Mutations in a nanobody against a Planctomycetota DUF1795 domain-containing protein

Target sequence: MPAEYNNRGIRFQYPENWRVEEDDLWTGRHSVTVYSPEGAFWSVSVHPRDTDPHKLADAAVQAMRQEYDTLEVESSPVTIGNRQLIGYEMNFFHLDLICTAQVHCVRTEQGTYVFFAQGWDREFEKYAAVFQAMTTSCLSYVKKLSYWD

Starting nanobody (VHH) sequence: QVQLQESGGGLVQAGGSLRLSCAASGGTIGDYAMGWFRQAPGKEREFVAASTRSGKGTYYADSVRGRFTISRDNAKNTVYLEMNSLKPEDTAVYYCAAGDVPFFFVSSASAYKFWGQGTQVTVSS

The predicted pose of the binder on its target:
């Protein structure tokens, strides 16, 4: 059975044998990170609703370029339910091994969500569906805005 | 297997300064993000400062920004925390940490694999 995280306005389901850590980002925003047994991870944070998801995704890519000279970046938007997430897939060498990372961002009524996942290339491939399931689970609990008035 | 040893803590009057050092062995600090965390009695460990693996990014908790400076000396395999304008609220055990940490997580204690044993800083009124 999957485990559930539900704290500080963030809610999602994750594999029960994975490890969850709560942390503050350098911006003072809360983040929650889930680690696979091998050390790949998926993370979510929520920013003020007026935060531009494009700028957050671009800032993530720029930070990664600053750290990894070999970074290759591809646009990787994704649709989850009726939500369009902008994002990037990144590939790079770290300690002579190939790594994959993804960042996906979406504005919602409850805030602008940032999802980040990273792992060694084979581990990322193995767990890609799990990462997507956790993102889908997280967004399924986000209240949709009623636009009637 | 990286081992970290803090030094330079002590007792200082409010408004004073201290320089903490974190010497690394068994690995090279240039391969890691380096961070300083602190824990006051009865409180959770909190982020203080971090330097990214490349050394190009530095990040600070809001409570210390403008007063504390993290720096590296790769030749000495040592990370420093210069603490100025110290306040009684800065009283804590300070820990050095190292990890293979992406930019987003440099303030996240769970992202750091190697930890020092801590050095006490006490700021008197």
């Amino acid at each position: 059975m999957p485990a559930e995280y539900n704290n500080r306005g963030i809610r999602f389901q994750y594999p029960e044998n994975w490890r969850v850590e709560e942390d503050d980002l350098w911006t003072g925003r809360h983040s929650v990170t889930v680690y696979s047994p091998e050390g790949a991870f998926w993370s979510v944070s929520v920013h003020p609703r007026d935060t531009d998801p494009h700028k957050l995704a671009d800032a993530a890519v720029q930070a990664m370029r600053q750290e990894y000279d070999t970074l290759e970046v591809e646009s990787s938007p994704v649709t989850i339910g009726n939500r369009q997430l902008i994002g990037y897939e990144m590939n790079f060498f770290h300690l002579d091994l190939i790594c994959t990372a993804q960042v996906h961002c979406v504005r919602t009524e409850q805030g602008t969500y940032v999802f980040f996942a990273q792992g060694w290339d084979r581990e990322f491939e193995k767990y890609a569906a799990v990462f997507q399931a956790m993102t889908t689970s997280c967004l399924s609990y986000v209240k949709k805005l009623s636009y009637w008035d | 297997q990286v081992q970290l040893q803090e030094s330079g803590g002590g007792l200082v009057q409010a408004g004073g300064s201290l320089r903490l050092s974190c010497a690394a062995s068994g690995g090279t600090i240039g391969d890691y993000a380096m961070g300083w965390f602190r824990q006051a009695p009865g409180k959770e460990r909190e982020f203080v400062a971090a330097s990214t693996r490349s050394g190009k990014g530095t990040y600070y908790a809001d409570s210390v920004r403008g007063r504390f400076t993290i720096s590296r000396d790769n030749a000495k395999n040592t990370v420093y925390l210069e603490m100025n304008s110290l306040k009684p609220e800065d009283t804590a055990v300070y820990y050095c940490a190292a990890g293979d940490v992406p930019f987003f997580f440099v303030s996240s204690a769970s992202a750091y694999k190697f930890w020092g044993q801590g050095t006490q800083v006490t700021v008197s009124s």

The site on the target combines a helical stretch from Ala60 to Glu67 with strands bearing acidic residues, such as Asp23, and aromatic ones, such as Tyr35, Phe41 and Phe116. Its loops contribute Trp26 and His94, among others. Numbering is sequential along each chain and follows no antibody scheme. All structures and binding effects described here are computed, and none has been measured.

1. Note on F103L, in CDR3: predicted binding goes up sharply. The starting design has no reliable placement on the target, whereas the mutant settles with Leu103 against the target's Ala63, Met64 and Glu67. A smaller aliphatic side chain probably fits this helix better than an aromatic ring. F103L becomes the running best.

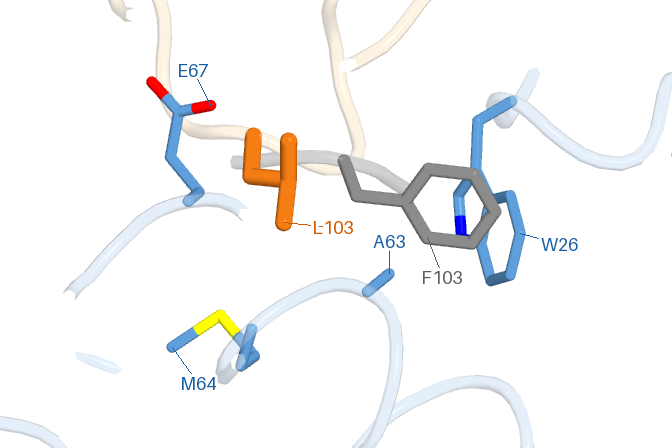
F103L beside target Ala63, Met64 and Glu67, with the old side chain gray, the new one orange and target residues blue. These views use one predicted model apiece and draw its polar contacts as dashes; the text goes by what most predictions agree on, which may be fewer bonds.

2. If S54Y goes ahead in CDR2, the running best is expected to remain the better binder. Ser54 hydrogen-bonds to target Glu67 through both backbone and side chain. Tyrosine keeps the backbone bond and leans on target Glu67 and Tyr68, but that packing apparently cannot replace the short hydroxyl's bond. Ser54 stays.

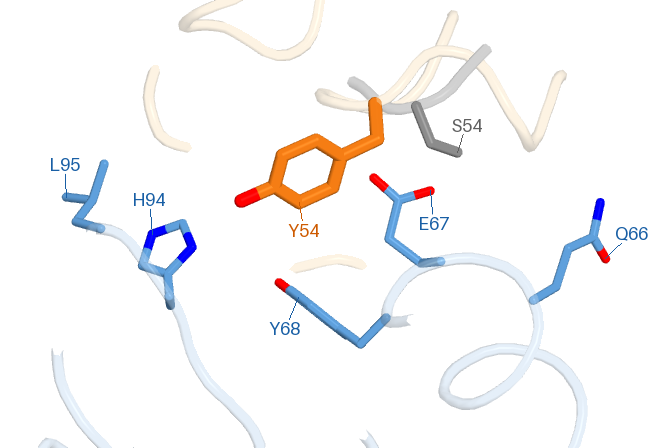
S54Y beside target Gln66, Glu67 and Tyr68.

3. Modelling places F104Y with F105W, both in CDR3, far below the running best. Phe104 ordinarily contacts target Trp26, Ala60, Ala63, Met64 and Phe116, while Phe105 meets target Leu25, Thr33 and Phe41. The double mutant has no dependable bound arrangement and is dropped. Added polarity or bulk may disrupt this largely hydrophobic fit, though neither mutation can be blamed individually.

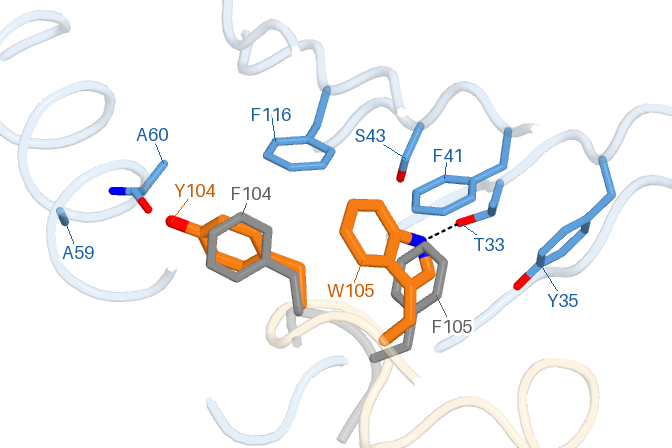
F104Y and F105W among target Thr33, Phe41, Ala60 and Phe116.

4. According to the prediction, the F105Y variant binds worse than the running best. Tyrosine retains contact with target Phe41 and hydrogen-bonds to Ser43, but leaves Leu25 and Thr33. The binder also loses hydrogen bonds to target Asp23, Leu25 and Trp26, suggesting that accommodating the hydroxyl displaces CDR3. Phe105 is retained.

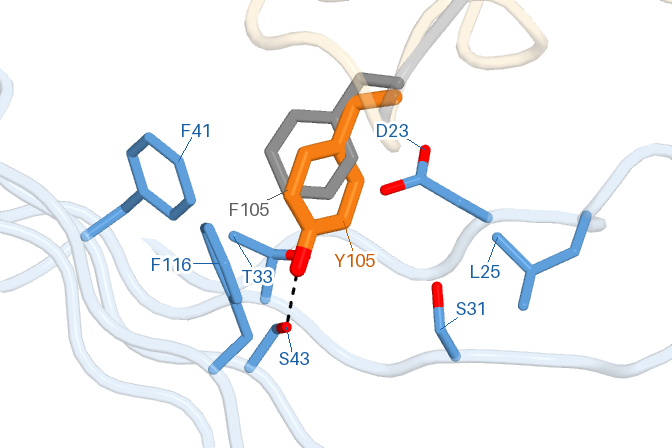
F105Y near target Leu25, Thr33, Phe41 and Ser43.

5. The predicted affinity with S54W trails that of the running best by a wide margin. Where serine makes two hydrogen bonds to target Glu67, tryptophan leaves the whole complex uncertain. Its large indole probably cannot reproduce serine's close polar contact, and the mutation is set aside.

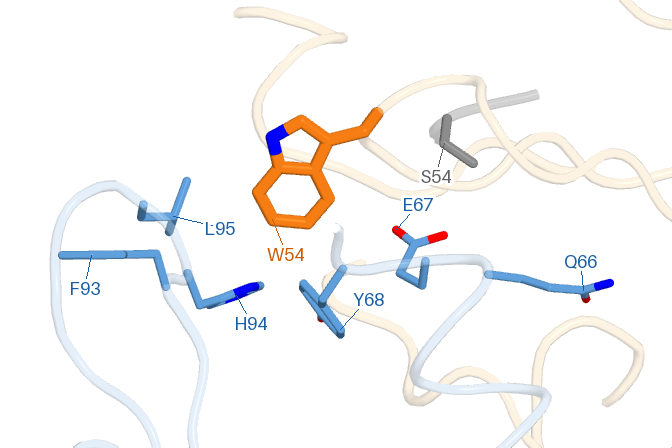
S54W near target Glu67, Tyr68, Phe93 and His94.

6. Note on S54A: computed binding drops steeply. Alanine removes only the hydroxyl that bonds to target Glu67, yet no convincing complex remains. Excess bulk therefore cannot explain all three substitutions here, and loss of serine's hydrogen bond is the likelier common cause. The running best keeps Ser54.

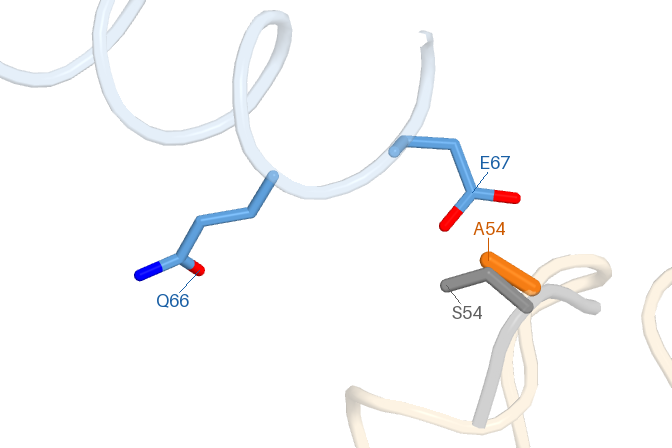
S54A beside target Gln66 and Glu67.

7. If L103P and A111M go ahead together in CDR3, the running best is predicted to be outperformed. Pro103 keeps leucine's contacts with target Ala63, Met64 and Glu67, and may stiffen the loop. Met111 reaches target Tyr35 and Phe41, aromatic partners well suited to its flexible, sulfur-containing chain, where alanine has no lasting contact. The binder's framework Phe47 also meets target Trp26, although binder Phe104 loses its backbone bond to that residue and some packing. Both mutations are carried forward, with their separate contributions unresolved.

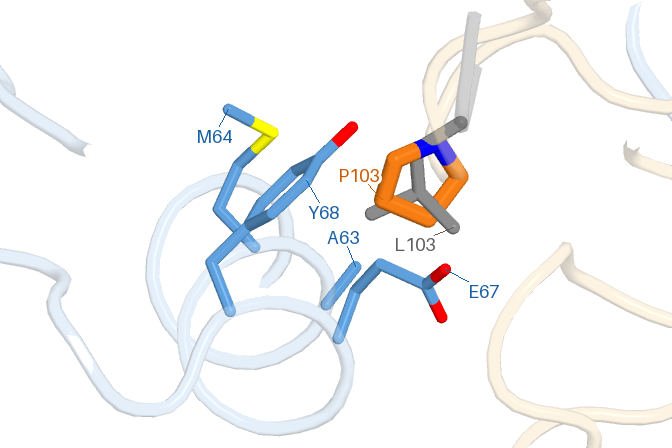
L103P against target Ala63, Met64, Glu67 and Tyr68.

8. Modelling of S107G, in CDR3, places it far above the running best. Serine hydrogen-bonds to the backbone of target Asp24 and Trp26 and rests against Leu25 and Trp26, whereas glycine only grazes them. In exchange, binder Ser108 pairs backbone to backbone with target Asp24, binder Val106 meets target Trp26, and binder Phe104 reaches target Val114. Glycine's conformational freedom plausibly lets its neighbours seat better. The mutation is kept.

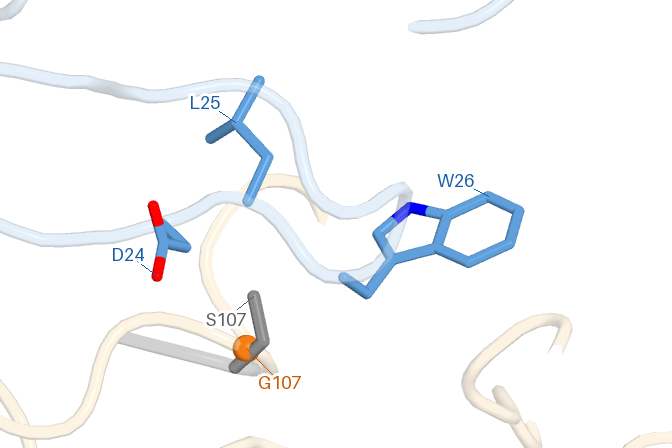
S107G alongside target Asp24, Leu25 and Trp26.

9. According to the prediction, the CDR3 variant S110A binds far worse than the running best. Alanine still touches target Glu21 but loses serine's hydrogen bonds to target Asp23 and Tyr35. A new bond from binder Ser108 to Asp23 does not appear to compensate. Ser110 stays, its hydroxyl a likely anchor on these strands.

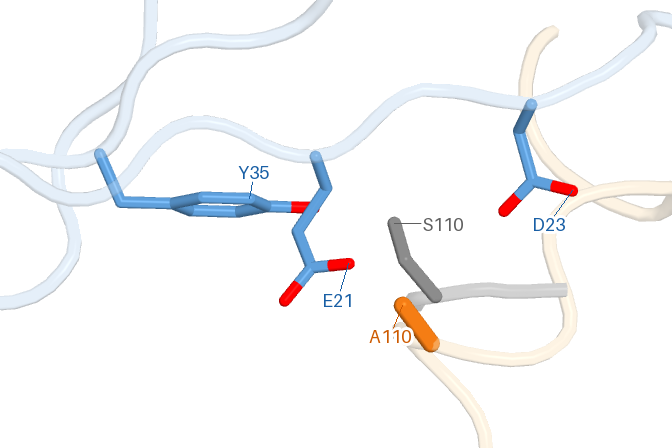
S110A near target Glu21, Asp23 and Tyr35.

10. The computed affinity with T52Y, in CDR2, falls far short of the running best. Threonine's hydrogen bond to target Glu67 gives way to packing against Gln66 and Glu67. Binder Arg53 gains a salt bridge to that glutamate, but binder Lys56 loses its hold on target Gln66, and binder Ser108 its backbone pairing with target Asp24. The ring may push CDR2 out of position, and Thr52 is retained.

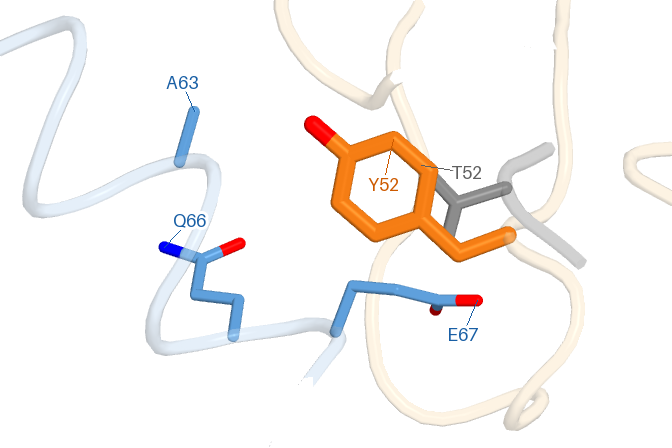
T52Y beside target Ala63, Gln66 and Glu67.

11. Note on P103T: predicted binding goes down substantially. Threonine touches target Ala63 but gives up proline's contacts with Met64 and Glu67, and binder Arg53 leaves target His94. A salt bridge appears between binder Glu44 and target Arg8 without rescuing the result. The helix seems to prefer a compact nonpolar partner, and Pro103 stays.

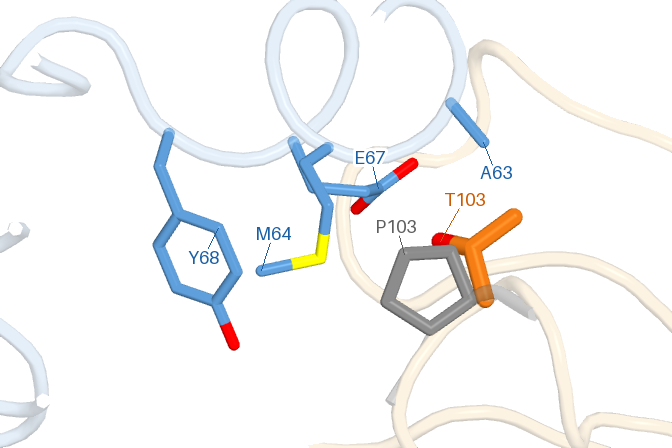
P103T against target Ala63, Met64 and Glu67.

12. If S110N goes ahead, the running best is expected to stay the stronger binder. Asparagine preserves the hydrogen bonds to target Asp23 and adds one to the backbone of target Glu22, but loses the bond to Tyr35. Keeping part of the polar network may explain why it costs less than alanine. It is not adopted.

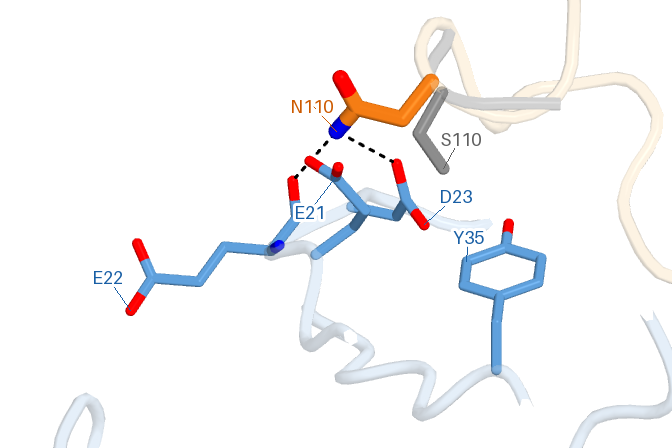
S110N near target Glu21, Glu22, Asp23 and Tyr35.

13. Modelling puts the CDR3 pair S108L and S110G far below the running best. Leu108 lies against target Asp23, Leu25 and Ser31 but lacks serine's bonds to the Asp24 backbone. Gly110 keeps only a backbone bond to target Asp23. Round 9 suggests that losing the hydroxyl at 110 could suffice, so leucine's own effect is unclear. Neither mutation is kept.

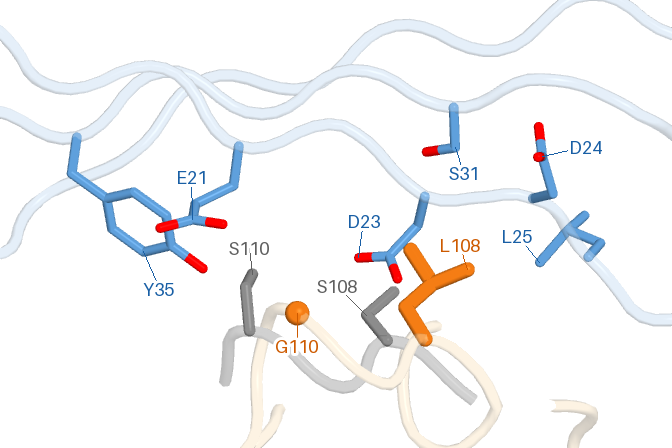
S108L and S110G among target Asp23, Asp24, Leu25 and Tyr35.

14. According to the prediction, M111T binds much more weakly than the running best. The shorter threonine reaches target Tyr35 but not Phe41, and binder Phe47 parts from target Trp26. Methionine's length and nonpolar surface thus appear valuable, and Met111 remains.

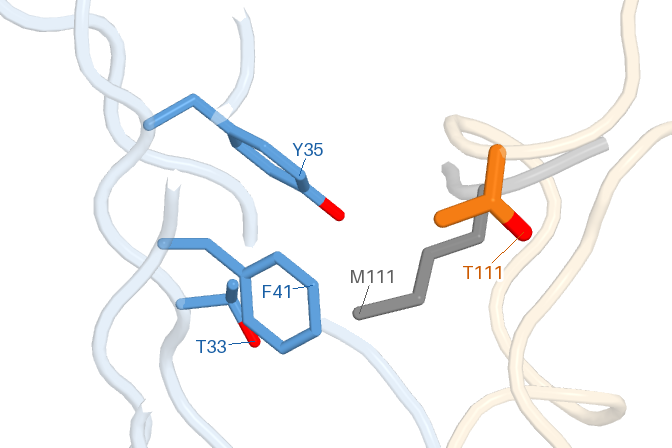
M111T beside target Thr33, Tyr35 and Phe41.

15. The affinity predicted for R53N in CDR2 with P103W in CDR3 lags far behind that of the running best. Arg53 normally lies against target His94 and bonds through its backbone to Glu67, while Pro103 sits on the target helix. The mutant cannot be placed reliably and is discarded. Tryptophan may crowd the helix, as the original phenylalanine may, but this round does not separate the two mutations.

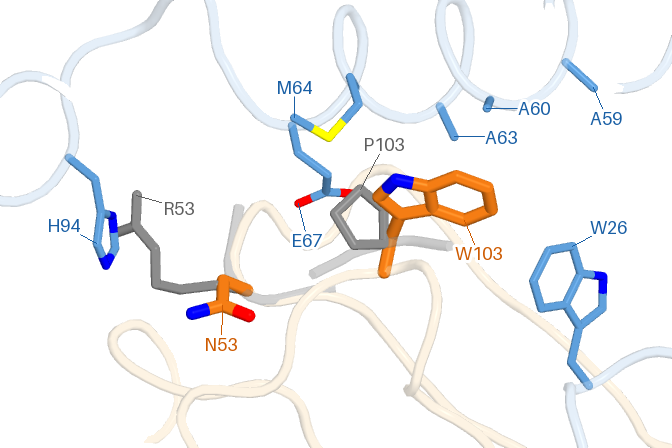
R53N and P103W near target Ala63, Met64, Glu67 and His94.

16. Note on S108I with S110N: modelled binding falls sharply. Ile108 contacts target Asp23 and Leu25 without serine's bonds to Asp24. Asn110 bonds to the target's Glu22 backbone but lacks serine's side-chain bonds to Asp23 and Tyr35. The loss exceeds that from S110N alone, suggesting that a branched hydrophobic residue at 108 adds harm. Both serines stay.

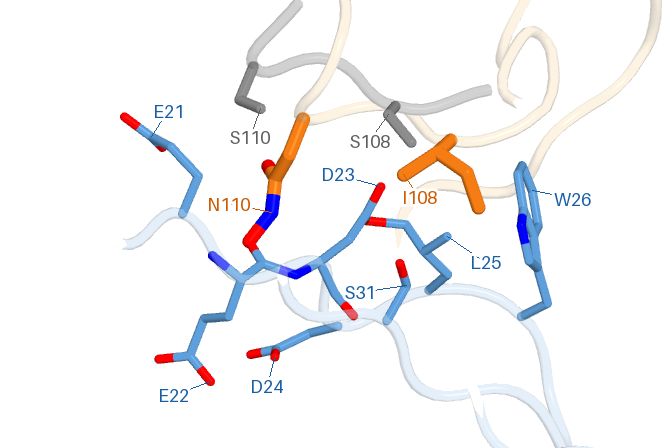
S108I and S110N along target Glu22, Asp23, Asp24 and Leu25.

The overall best is the round 8 design, carrying F103P, S107G and A111M relative to the start. It has a confidently modelled interface and is predicted to bind far better than the starting nanobody.

Final sequence: QVQLQESGGGLVQAGGSLRLSCAASGGTIGDYAMGWFRQAPGKEREFVAASTRSGKGTYYADSVRGRFTISRDNAKNTVYLEMNSLKPEDTAVYYCAAGDVPPFFVGSASMYKFWGQGTQVTVSS

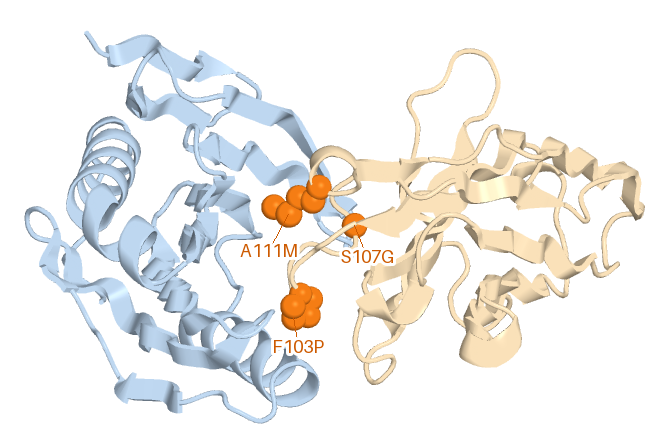
The final complex, with the target pale blue, the binder pale orange and side chains that differ from the start as orange spheres.

The predictions favor a hydrophobic CDR3 centre flanked by short hydrogen-bonding side chains. In the binder, that means a compact nonpolar residue at 103 against the target helix, phenylalanines at 104 and 105, and methionine at 111 spanning target Tyr35 and Phe41. Glycine at 107 appears to let its neighbours engage. On one flank, binder Ser108 and Ser110 bond to target Asp24, Asp23 and Tyr35. On the other, binder Thr52, Ser54 and the Arg53 backbone converge on target Glu67.

The predictions disfavor aromatic rings at binder positions 52, 54 and 103, threonine at 103 or 111, an added hydroxyl at 105, and replacement of serine at 54 or 110. Bulky hydrophobic residues at 108 also look unfavorable, though they appear only in paired mutations.